A nanobody against a helical surface of coral kinesin light chain

A glutamate on one helix marks this site on kinesin light chain from Scleractinia, the stony corals: the starting nanobody hydrogen-bonds to it through both side chains and backbone. Around it lie exposed leucines, further charged residues and a short loop. All structures and outcomes here are computed predictions, untested by experiment.

Target, possibly a single domain: MRSLQTEAWRPPWTASILHYIGDSYKALAIGNSEHGYAEQAEMYFREALELRRRLLGVHQDTARSHVFLSDVSVIRGEFKSALEELEKALEIQKDVLGPQHKITSDTLDKITDVLAKLDTKKRQRKDGKT

Starting nanobody: QVQLVESGGGLVQAGGSLRLSCAASRSDLIAIYMGWYRQAPGKQRELVADITLLGNTKYADSVKGRFTIARDNAKNTAYLQMNSLKPEDTAVYYCNALISSREYNQLWGQGTQVTVSS

Folding the sequences together gives this model.
Amino acid sequence: MRSLQTEAWRPPWTASILHYIGDSYKALAIGNSEHGYAEQAEMYFREALELRRRLLGVHQDTARSHVFLSDVSVIRGEFKSALEELEKALEIQKDVLGPQHKITSDTLDKITDVLAKLDTKKRQRKDGKT
Amino acid sequence: QVQLVESGGGLVQAGGSLRLSCAASRSDLIAIYMGWYRQAPGKQRELVADITLLGNTKYADSVKGRFTIARDNAKNTAYLQMNSLKPEDTAVYYCNALISSREYNQLWGQGTQVTVSS
Repeated sequence: MRSLQTEAWRPPWTASILHYIGDSYKALAIGNSEHGYAEQAEMYFREALELRRRLLGVHQDTARSHVFLSDVSVIRGEFKSALEELEKALEIQKDVLGPQHKITSDTLDKITDVLAKLDTKKRQRKDGKT
Repeated sequence: QVQLVESGGGLVQAGGSLRLSCAASRSDLIAIYMGWYRQAPGKQRELVADITLLGNTKYADSVKGRFTIARDNAKNTAYLQMNSLKPEDTAVYYCNALISSREYNQLWGQGTQVTVSS
């Protein structure tokens, strides 16, 4: 299932299906770097994100797609990319849900976890000098 | 317990400048988002400027080109440089930060008065 310019109609539930498929590939990617599972998960989450941006705009489901893209980035060890996605999710969530909402709190926790991973990576490089 | 410590307010003539500072006090937590809001008498609190950890900024239309927000992530500190001040900038300015904690995600500073005389 894909977002194509040639399709005249795409139902609102298409993004949910893309997310379901992405979740399956994300699950396969955990502990398994072979067969491009993380790249496949990213592809489906990206397509869902584009559809949600167009149909929903600034909306909690759009932010959810950003969070799932960050999960894939973490699996791939791309912690700066994960942080970029989480900041986009946070911007939506603080406006739509509020800063004290559980979902917003979960995103703040994920950001803290990613920062710890970035900091660990920096310390390992410093211990090795340049 | 994370606390926000604000400084830099005061009285200034129109056309003048002020620099506000806001520091989060606890070294083991990071202010993920930092921003400045202001509230004039009888008005609702409004966003002035904010900045993310990665340095992405947002400004109210009324302050674009005159105000600059920056942060020093190592110090958990945000700075608001306010140039070309106008009487309509007169307000109490509040620092705001989002953190990850057990009880609260949001902290507010005590507020600092900025008064711009014509």

Numbering is sequential along each chain, not by an antibody scheme. At the start, the binder's CDR2 loop surrounds target Glu87, CDR1 lies against target Lys94, Leu108, Ile111 and Leu115, and CDR3 reaches target Pro99, Gln100, Ser105 and Asp109. Every swap is in the binder, and each step is built on and compared with the best design so far.

In step 1, Ser100Gly/Tyr104Gln/Asn105Pro/Gln106Glu makes predicted binding weaker. The variant has no reliable placement on the target. In CDR3, Ser100 had hydrogen-bonded to target Asp109, and Asn105 to the target's Pro99 backbone, Gln100 and Ser105. Glycine and proline lack those polar side chains, a plausible cost, though no swap is isolated.

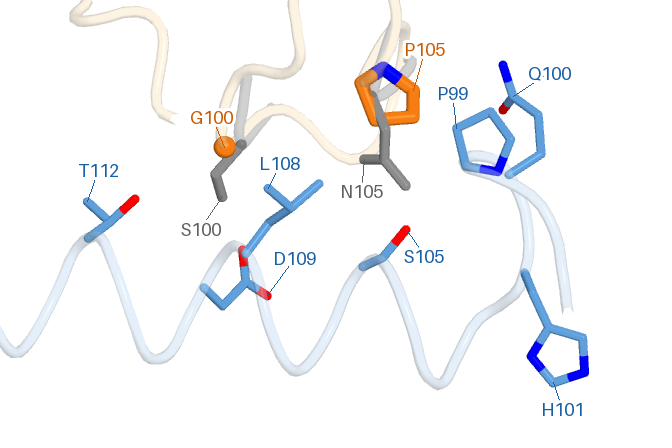
Asn105Pro and Ser100Gly near target Pro99, Ser105 and Asp109, with old side chains gray, new ones orange and target residues blue. Dashes in these pictures mark polar contacts in a single prediction; a bond that most other predictions lack is treated as absent in the text.

In step 2, the Asp50His variant ranks below the starting design for predicted binding. Asp50, in CDR2, only grazes target Lys94, yet histidine leaves the complex unresolved. So light a contact explains little, although a negative charge may be useful near that lysine.

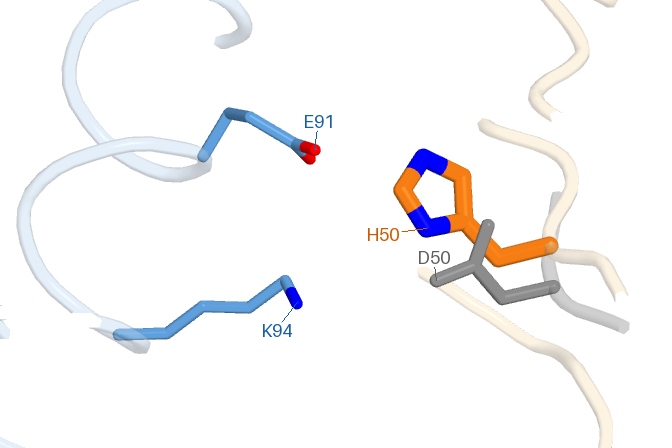
Asp50His beside target Glu91 and Lys94.

Given Thr52Ser in step 3, the binder will likely bind the target better. Serine keeps this CDR2 position's hydrogen bond to target Glu87 but gives up threonine's packing there. Elsewhere, binder Tyr33 gains contact with target Leu90, and binder Arg102 forms a salt bridge with target Asp109. Removing a methyl group may let the loops settle more closely. The swap is carried forward.

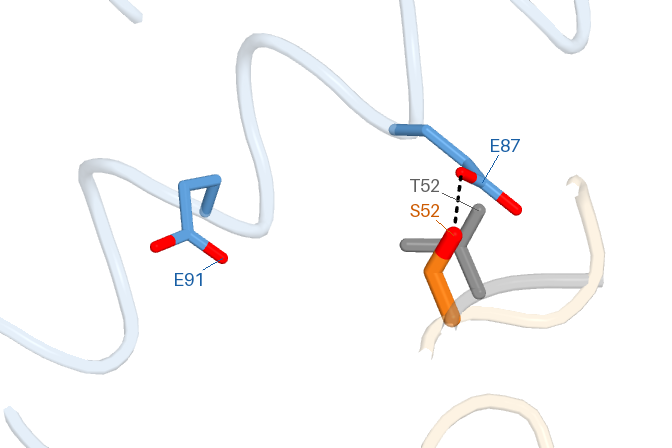
Thr52Ser beside target Glu87 and Glu91.

In step 4, Ser100Arg/Ser101Tyr makes predicted binding stronger. Arg100 still rests against target Leu108 and replaces serine's hydrogen bond to target Asp109 with a salt bridge, while binder Arg102 loses its own. Arginine's greasy stem and charged tip suit a leucine next to an acid. Position 101 has no lasting contact before or after, and binder Ile32 gains target Leu90. Both swaps are kept, their shares of the gain unknown.

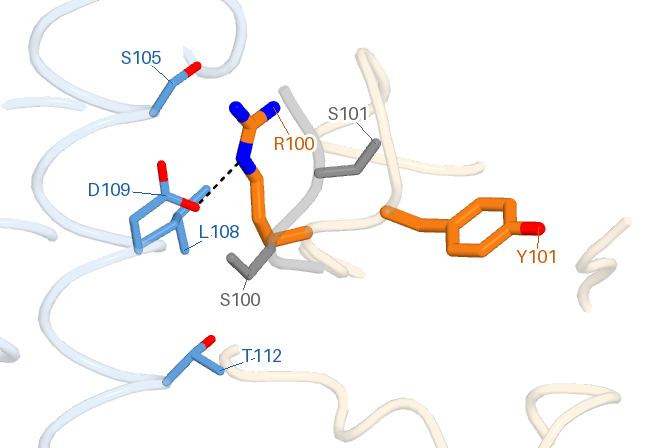
Ser100Arg and Ser101Tyr near target Leu108 and Asp109.

In step 5, the Asn56Arg/Arg102Leu/Glu103Pro/Tyr104Glu variant ranks above the best design so far for predicted binding. In CDR2, Asn56 had hydrogen-bonded to target Glu87; Arg56 lies along target Glu87 and Lys88 and forms a salt bridge with Glu91. Binder Tyr33 and Lys58 lose their bonds to that glutamate, but binder Asp50 also sheds an unfavorable approach to it.

Leu102 and Pro103 make no lasting contact, while Glu104 rests on target Gln100, which tyrosine only brushed. Binder Tyr101 now hydrogen-bonds to target Asp109, and binder Ser52 sits against Glu87. The new charge pair is a plausible contributor, but the swaps are tested, and carried forward, together.

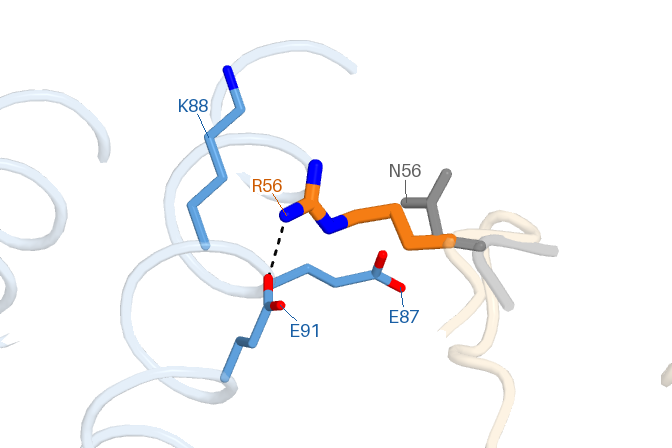
Asn56Arg beside target Glu87, Lys88 and Glu91.

With Asp50Tyr/Tyr101Arg/Glu104Gly/Asn105Gly in step 6, the binder will likely bind far worse. No dependable complex emerges. The swaps remove the salt bridge Asp50 by now makes with target Lys94, along with the side chains touching target Asp109, Gln100, Pro99 and Ser105. Adjacent glycines may also loosen CDR3.

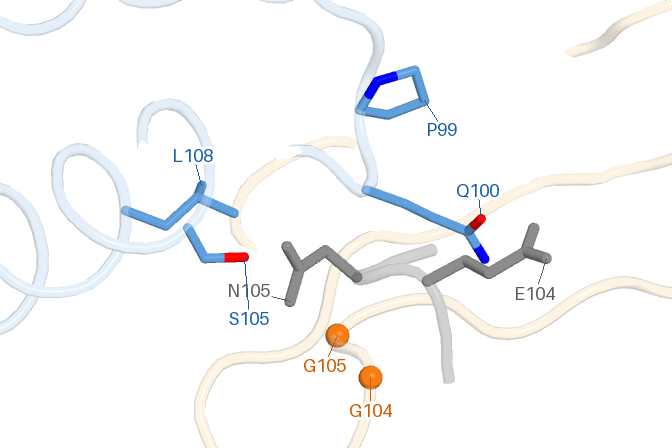
Asn105Gly and Glu104Gly near target Pro99, Gln100, Ser105 and Leu108.

In step 7, Ile32Asp/Asn105Glu makes predicted binding far weaker. The binder's position becomes uncertain. Ile32, in CDR1, had nestled against target Leu90, Leu108 and Ile111, where a charge would be costly to bury. Glutamate at 105 also lacks the amide that donates to the target's Pro99 backbone, so either swap could be responsible.

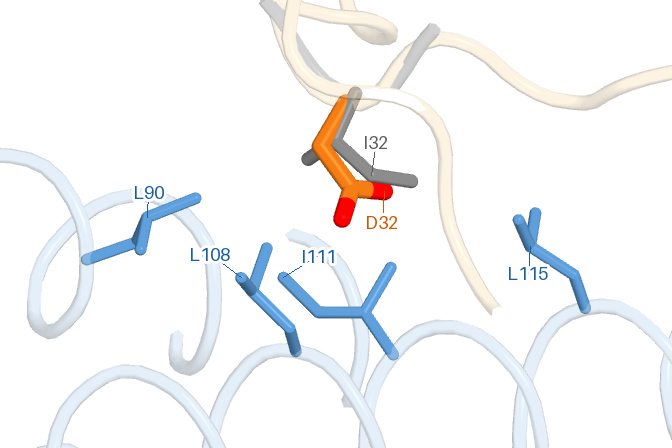
Ile32Asp laid onto the earlier design's pose, among target Leu90, Leu108 and Ile111.

In step 8, the Ser52Gly/Leu53Arg/Leu54Lys/Glu104Lys variant ranks far below the best design so far for predicted binding. It finds no convincing fit. Leu53 had covered target Leu115, and Leu54 target Leu83, Glu84 and Glu87, with both backbones bonding to Glu87. Positive charges might seem suited to these acids, but they replace nonpolar packing, while glycine removes the Ser52 hydroxyl and Lys104 reverses the charge beside target Gln100.

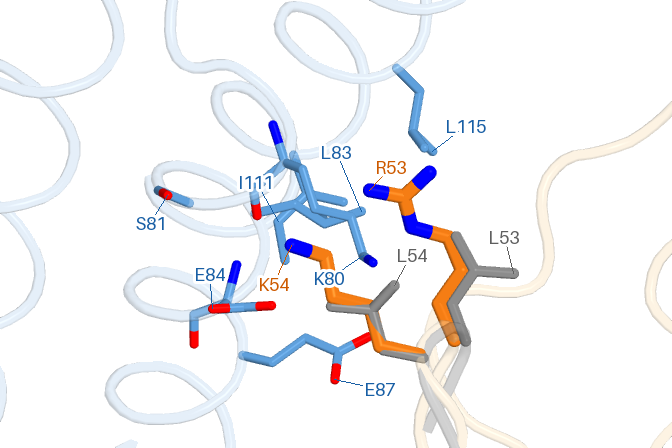
Leu54Lys and Leu53Arg laid onto the earlier design's pose, near target Leu83, Glu87 and Leu115.

Given Leu54Glu in step 9, the binder will likely bind far worse. This swap alone leaves no trustworthy pose. It puts a negative charge beside target Glu84 and Glu87 and takes a nonpolar partner from Leu83, so repulsion and lost packing probably both count.

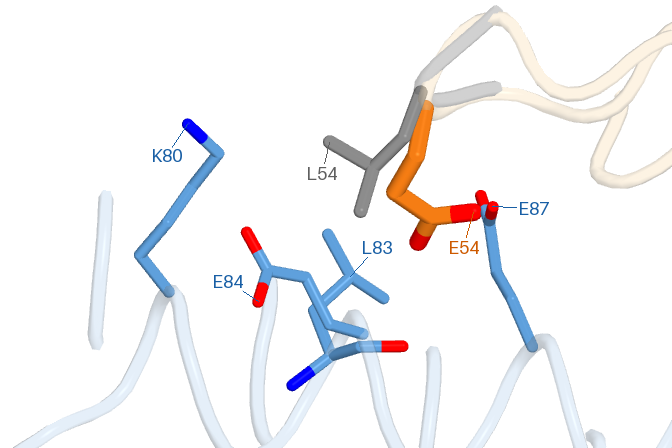
Leu54Glu laid onto the earlier design's pose, beside target Leu83, Glu84 and Glu87.

In step 10, Tyr33Leu/Asn105Leu makes predicted binding far weaker. The complex is again unresolved. The Tyr33 ring in CDR1 had spanned target Leu90 and Lys94, which leucine may be too short to do, and a leucine side chain at 105 cannot form asparagine's hydrogen bonds.

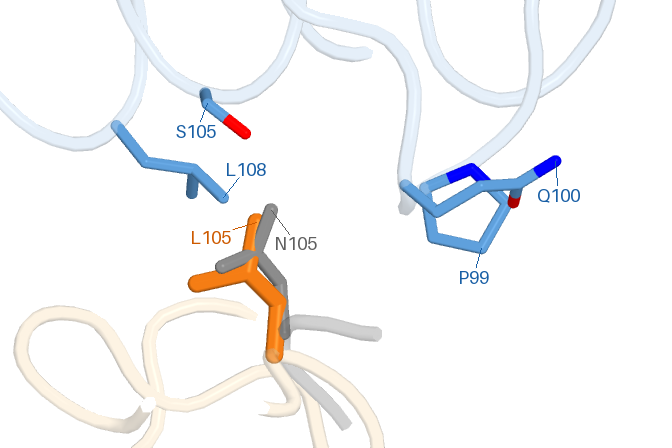
Asn105Leu laid onto the earlier design's pose, near target Pro99, Ser105 and Leu108.

In step 11, the Arg56Asn/Asn105Pro variant ranks far below the best design so far for predicted binding. It cannot be placed with confidence. The reversion at 56 gives up the salt bridge to target Glu91, and proline cannot donate hydrogen bonds to target Pro99 or Ser105. Earlier designs dock with Asn56, which casts more suspicion on the proline.

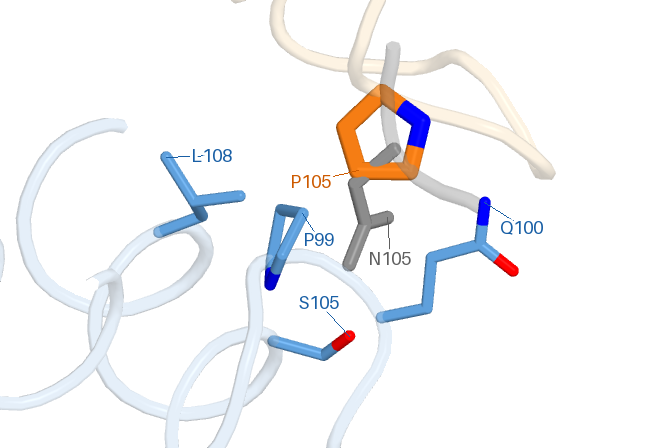
Asn105Pro near target Pro99, Gln100, Ser105 and Leu108.

With Asp50Tyr/Ser52Gly/Leu54Pro/Glu104Asp in step 12, the binder will likely bind far worse. No clear arrangement is found. The swaps take away the acid paired with target Lys94, and the hydroxyl and backbone NH available to target Glu87, probably undoing the CDR2 grip. The effect of shortening residue 104 beside target Gln100 cannot be separated.

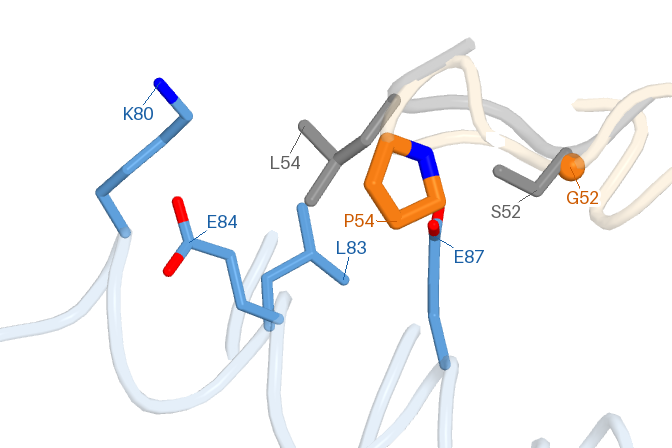
Leu54Pro and Ser52Gly laid onto the earlier design's pose, near target Leu83, Glu84 and Glu87.

In step 13, Ser52Thr/Leu54Pro/Arg56Tyr/Tyr101Gly makes predicted binding far weaker. The binder moves from the Glu87 site to another surface: Thr52 meets target Tyr20, Ile21 and Ser24, Pro54 meets Tyr25 and Leu28, and Tyr56 meets Ser24 and Leu28. Gly101 has no lasting contact, where tyrosine had bonded to target Asp109. The move more likely reflects a disrupted original interface than a useful new one.

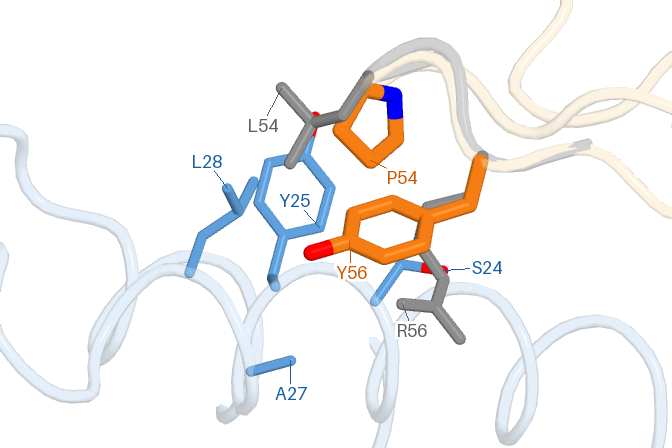
Leu54Pro and Arg56Tyr, with the old binder laid onto the new pose, near target Ser24, Tyr25 and Leu28.

In step 14, the Leu98Ile/Asn105Leu variant ranks far below the best design so far for predicted binding. In CDR3, Leu98 had only skimmed target Lys94 and Pro99, whereas Ile98 presses on Lys94 and Leu108. Leu105 touches target Ser105 and Leu108 but loses the hydrogen bonds to Pro99 and Ser105. Binder Tyr101 also releases target Asp109, while binder Glu104 gains a backbone bond to Gln100. The added packing apparently cannot replace the lost polar contacts, though neither swap is tested alone.

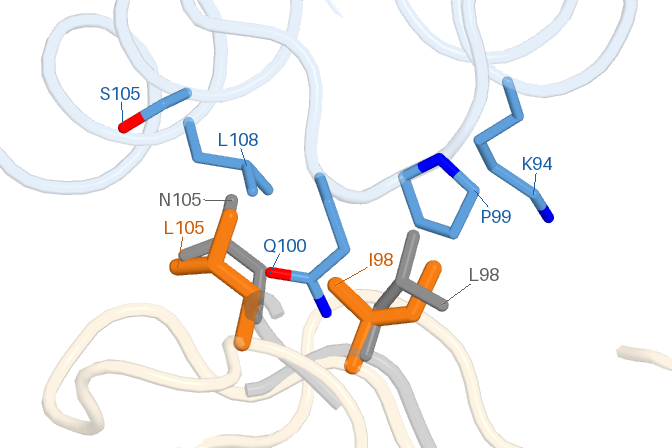
Asn105Leu and Leu98Ile near target Lys94, Pro99, Ser105 and Leu108.

Given Ala31Pro in step 15, the binder will likely bind about as well as before. Neither residue holds a contact with the target, and this CDR1 position seems to tolerate a stiffer backbone. The swap is not kept.

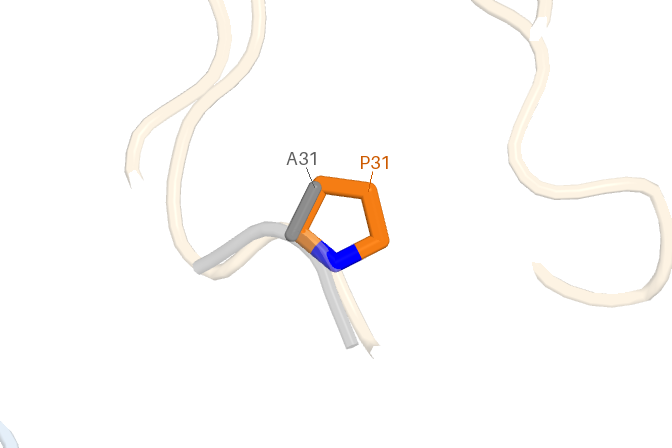
Ala31Pro, with no target residue close enough to be drawn.

In step 16, Glu104Ser makes predicted binding essentially no different. Serine rests on target Gln100 as glutamate does, suggesting that this contact needs neither length nor charge. Glu104 stays.

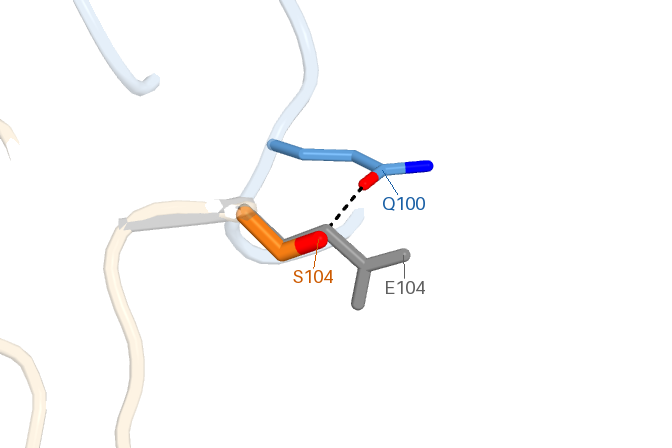
Glu104Ser beside target Gln100.

In step 17, the Ser52Arg/Leu54Arg/Arg100Tyr/Tyr101Phe variant ranks far below the best design so far for predicted binding. It has no credible pose. The new arginines may crowd target Glu87 and disturb packing on Leu83, while the CDR3 swaps remove the charge and hydroxyl that engaged target Asp109.

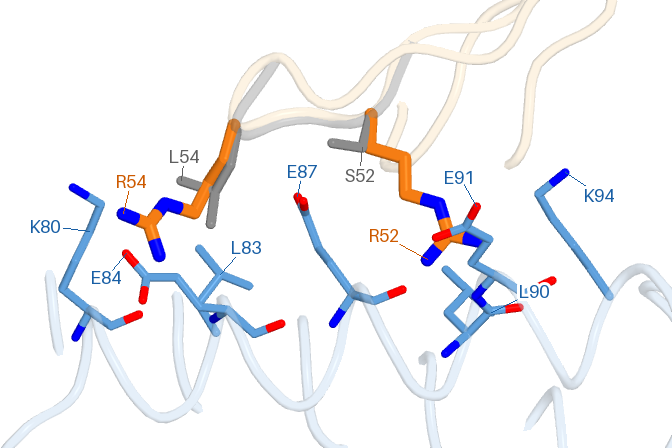
Leu54Arg and Ser52Arg laid onto the earlier design's pose, near target Leu83, Glu84 and Glu87.

The best design overall is that of step 5, carrying Thr52Ser/Asn56Arg/Ser100Arg/Ser101Tyr/Arg102Leu/Glu103Pro/Tyr104Glu. It is predicted to bind far better than the start, with moderate confidence in the modelled interface.

Final nanobody: QVQLVESGGGLVQAGGSLRLSCAASRSDLIAIYMGWYRQAPGKQRELVADISLLGRTKYADSVKGRFTIARDNAKNTAYLQMNSLKPEDTAVYYCNALIRYLPENQLWGQGTQVTVSS

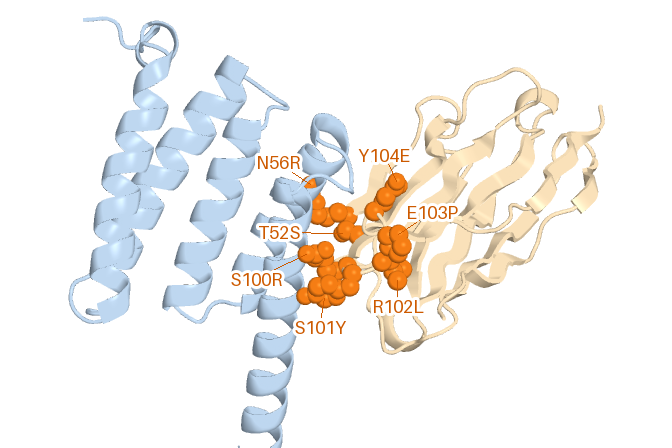
The whole final complex, with the target pale blue, the binder pale orange and side chains that differ from the start as orange spheres.

The predictions favor a binder that cradles target Glu87 with a small hydroxyl at 52 and the backbone of 53 and 54, and covers the target's Leu83, Leu90, Leu108, Ile111 and Leu115 with nonpolar groups such as Ile32, Tyr33, Leu53 and Leu54. Around these, they favor complementary charges: binder Arg56 with target Glu91, Arg100 with Asp109, Asp50 with Lys94 and Lys58 with Asp95. Binder Tyr101 adds a hydroxyl for Asp109, and Asn105 an amide for the target's Pro99 backbone and Ser105. Every variant replacing that asparagine fares worse, though always alongside other swaps.

Binder positions 31 and 104 tolerate the single swaps tried. The clearest things to avoid are an acid at 54 and histidine at 50. On evidence from combined swaps, the predictions also disfavor charges at 32 and 53, basic residues or proline at 54, and trading hydrogen bonds at 105 for nonpolar bulk.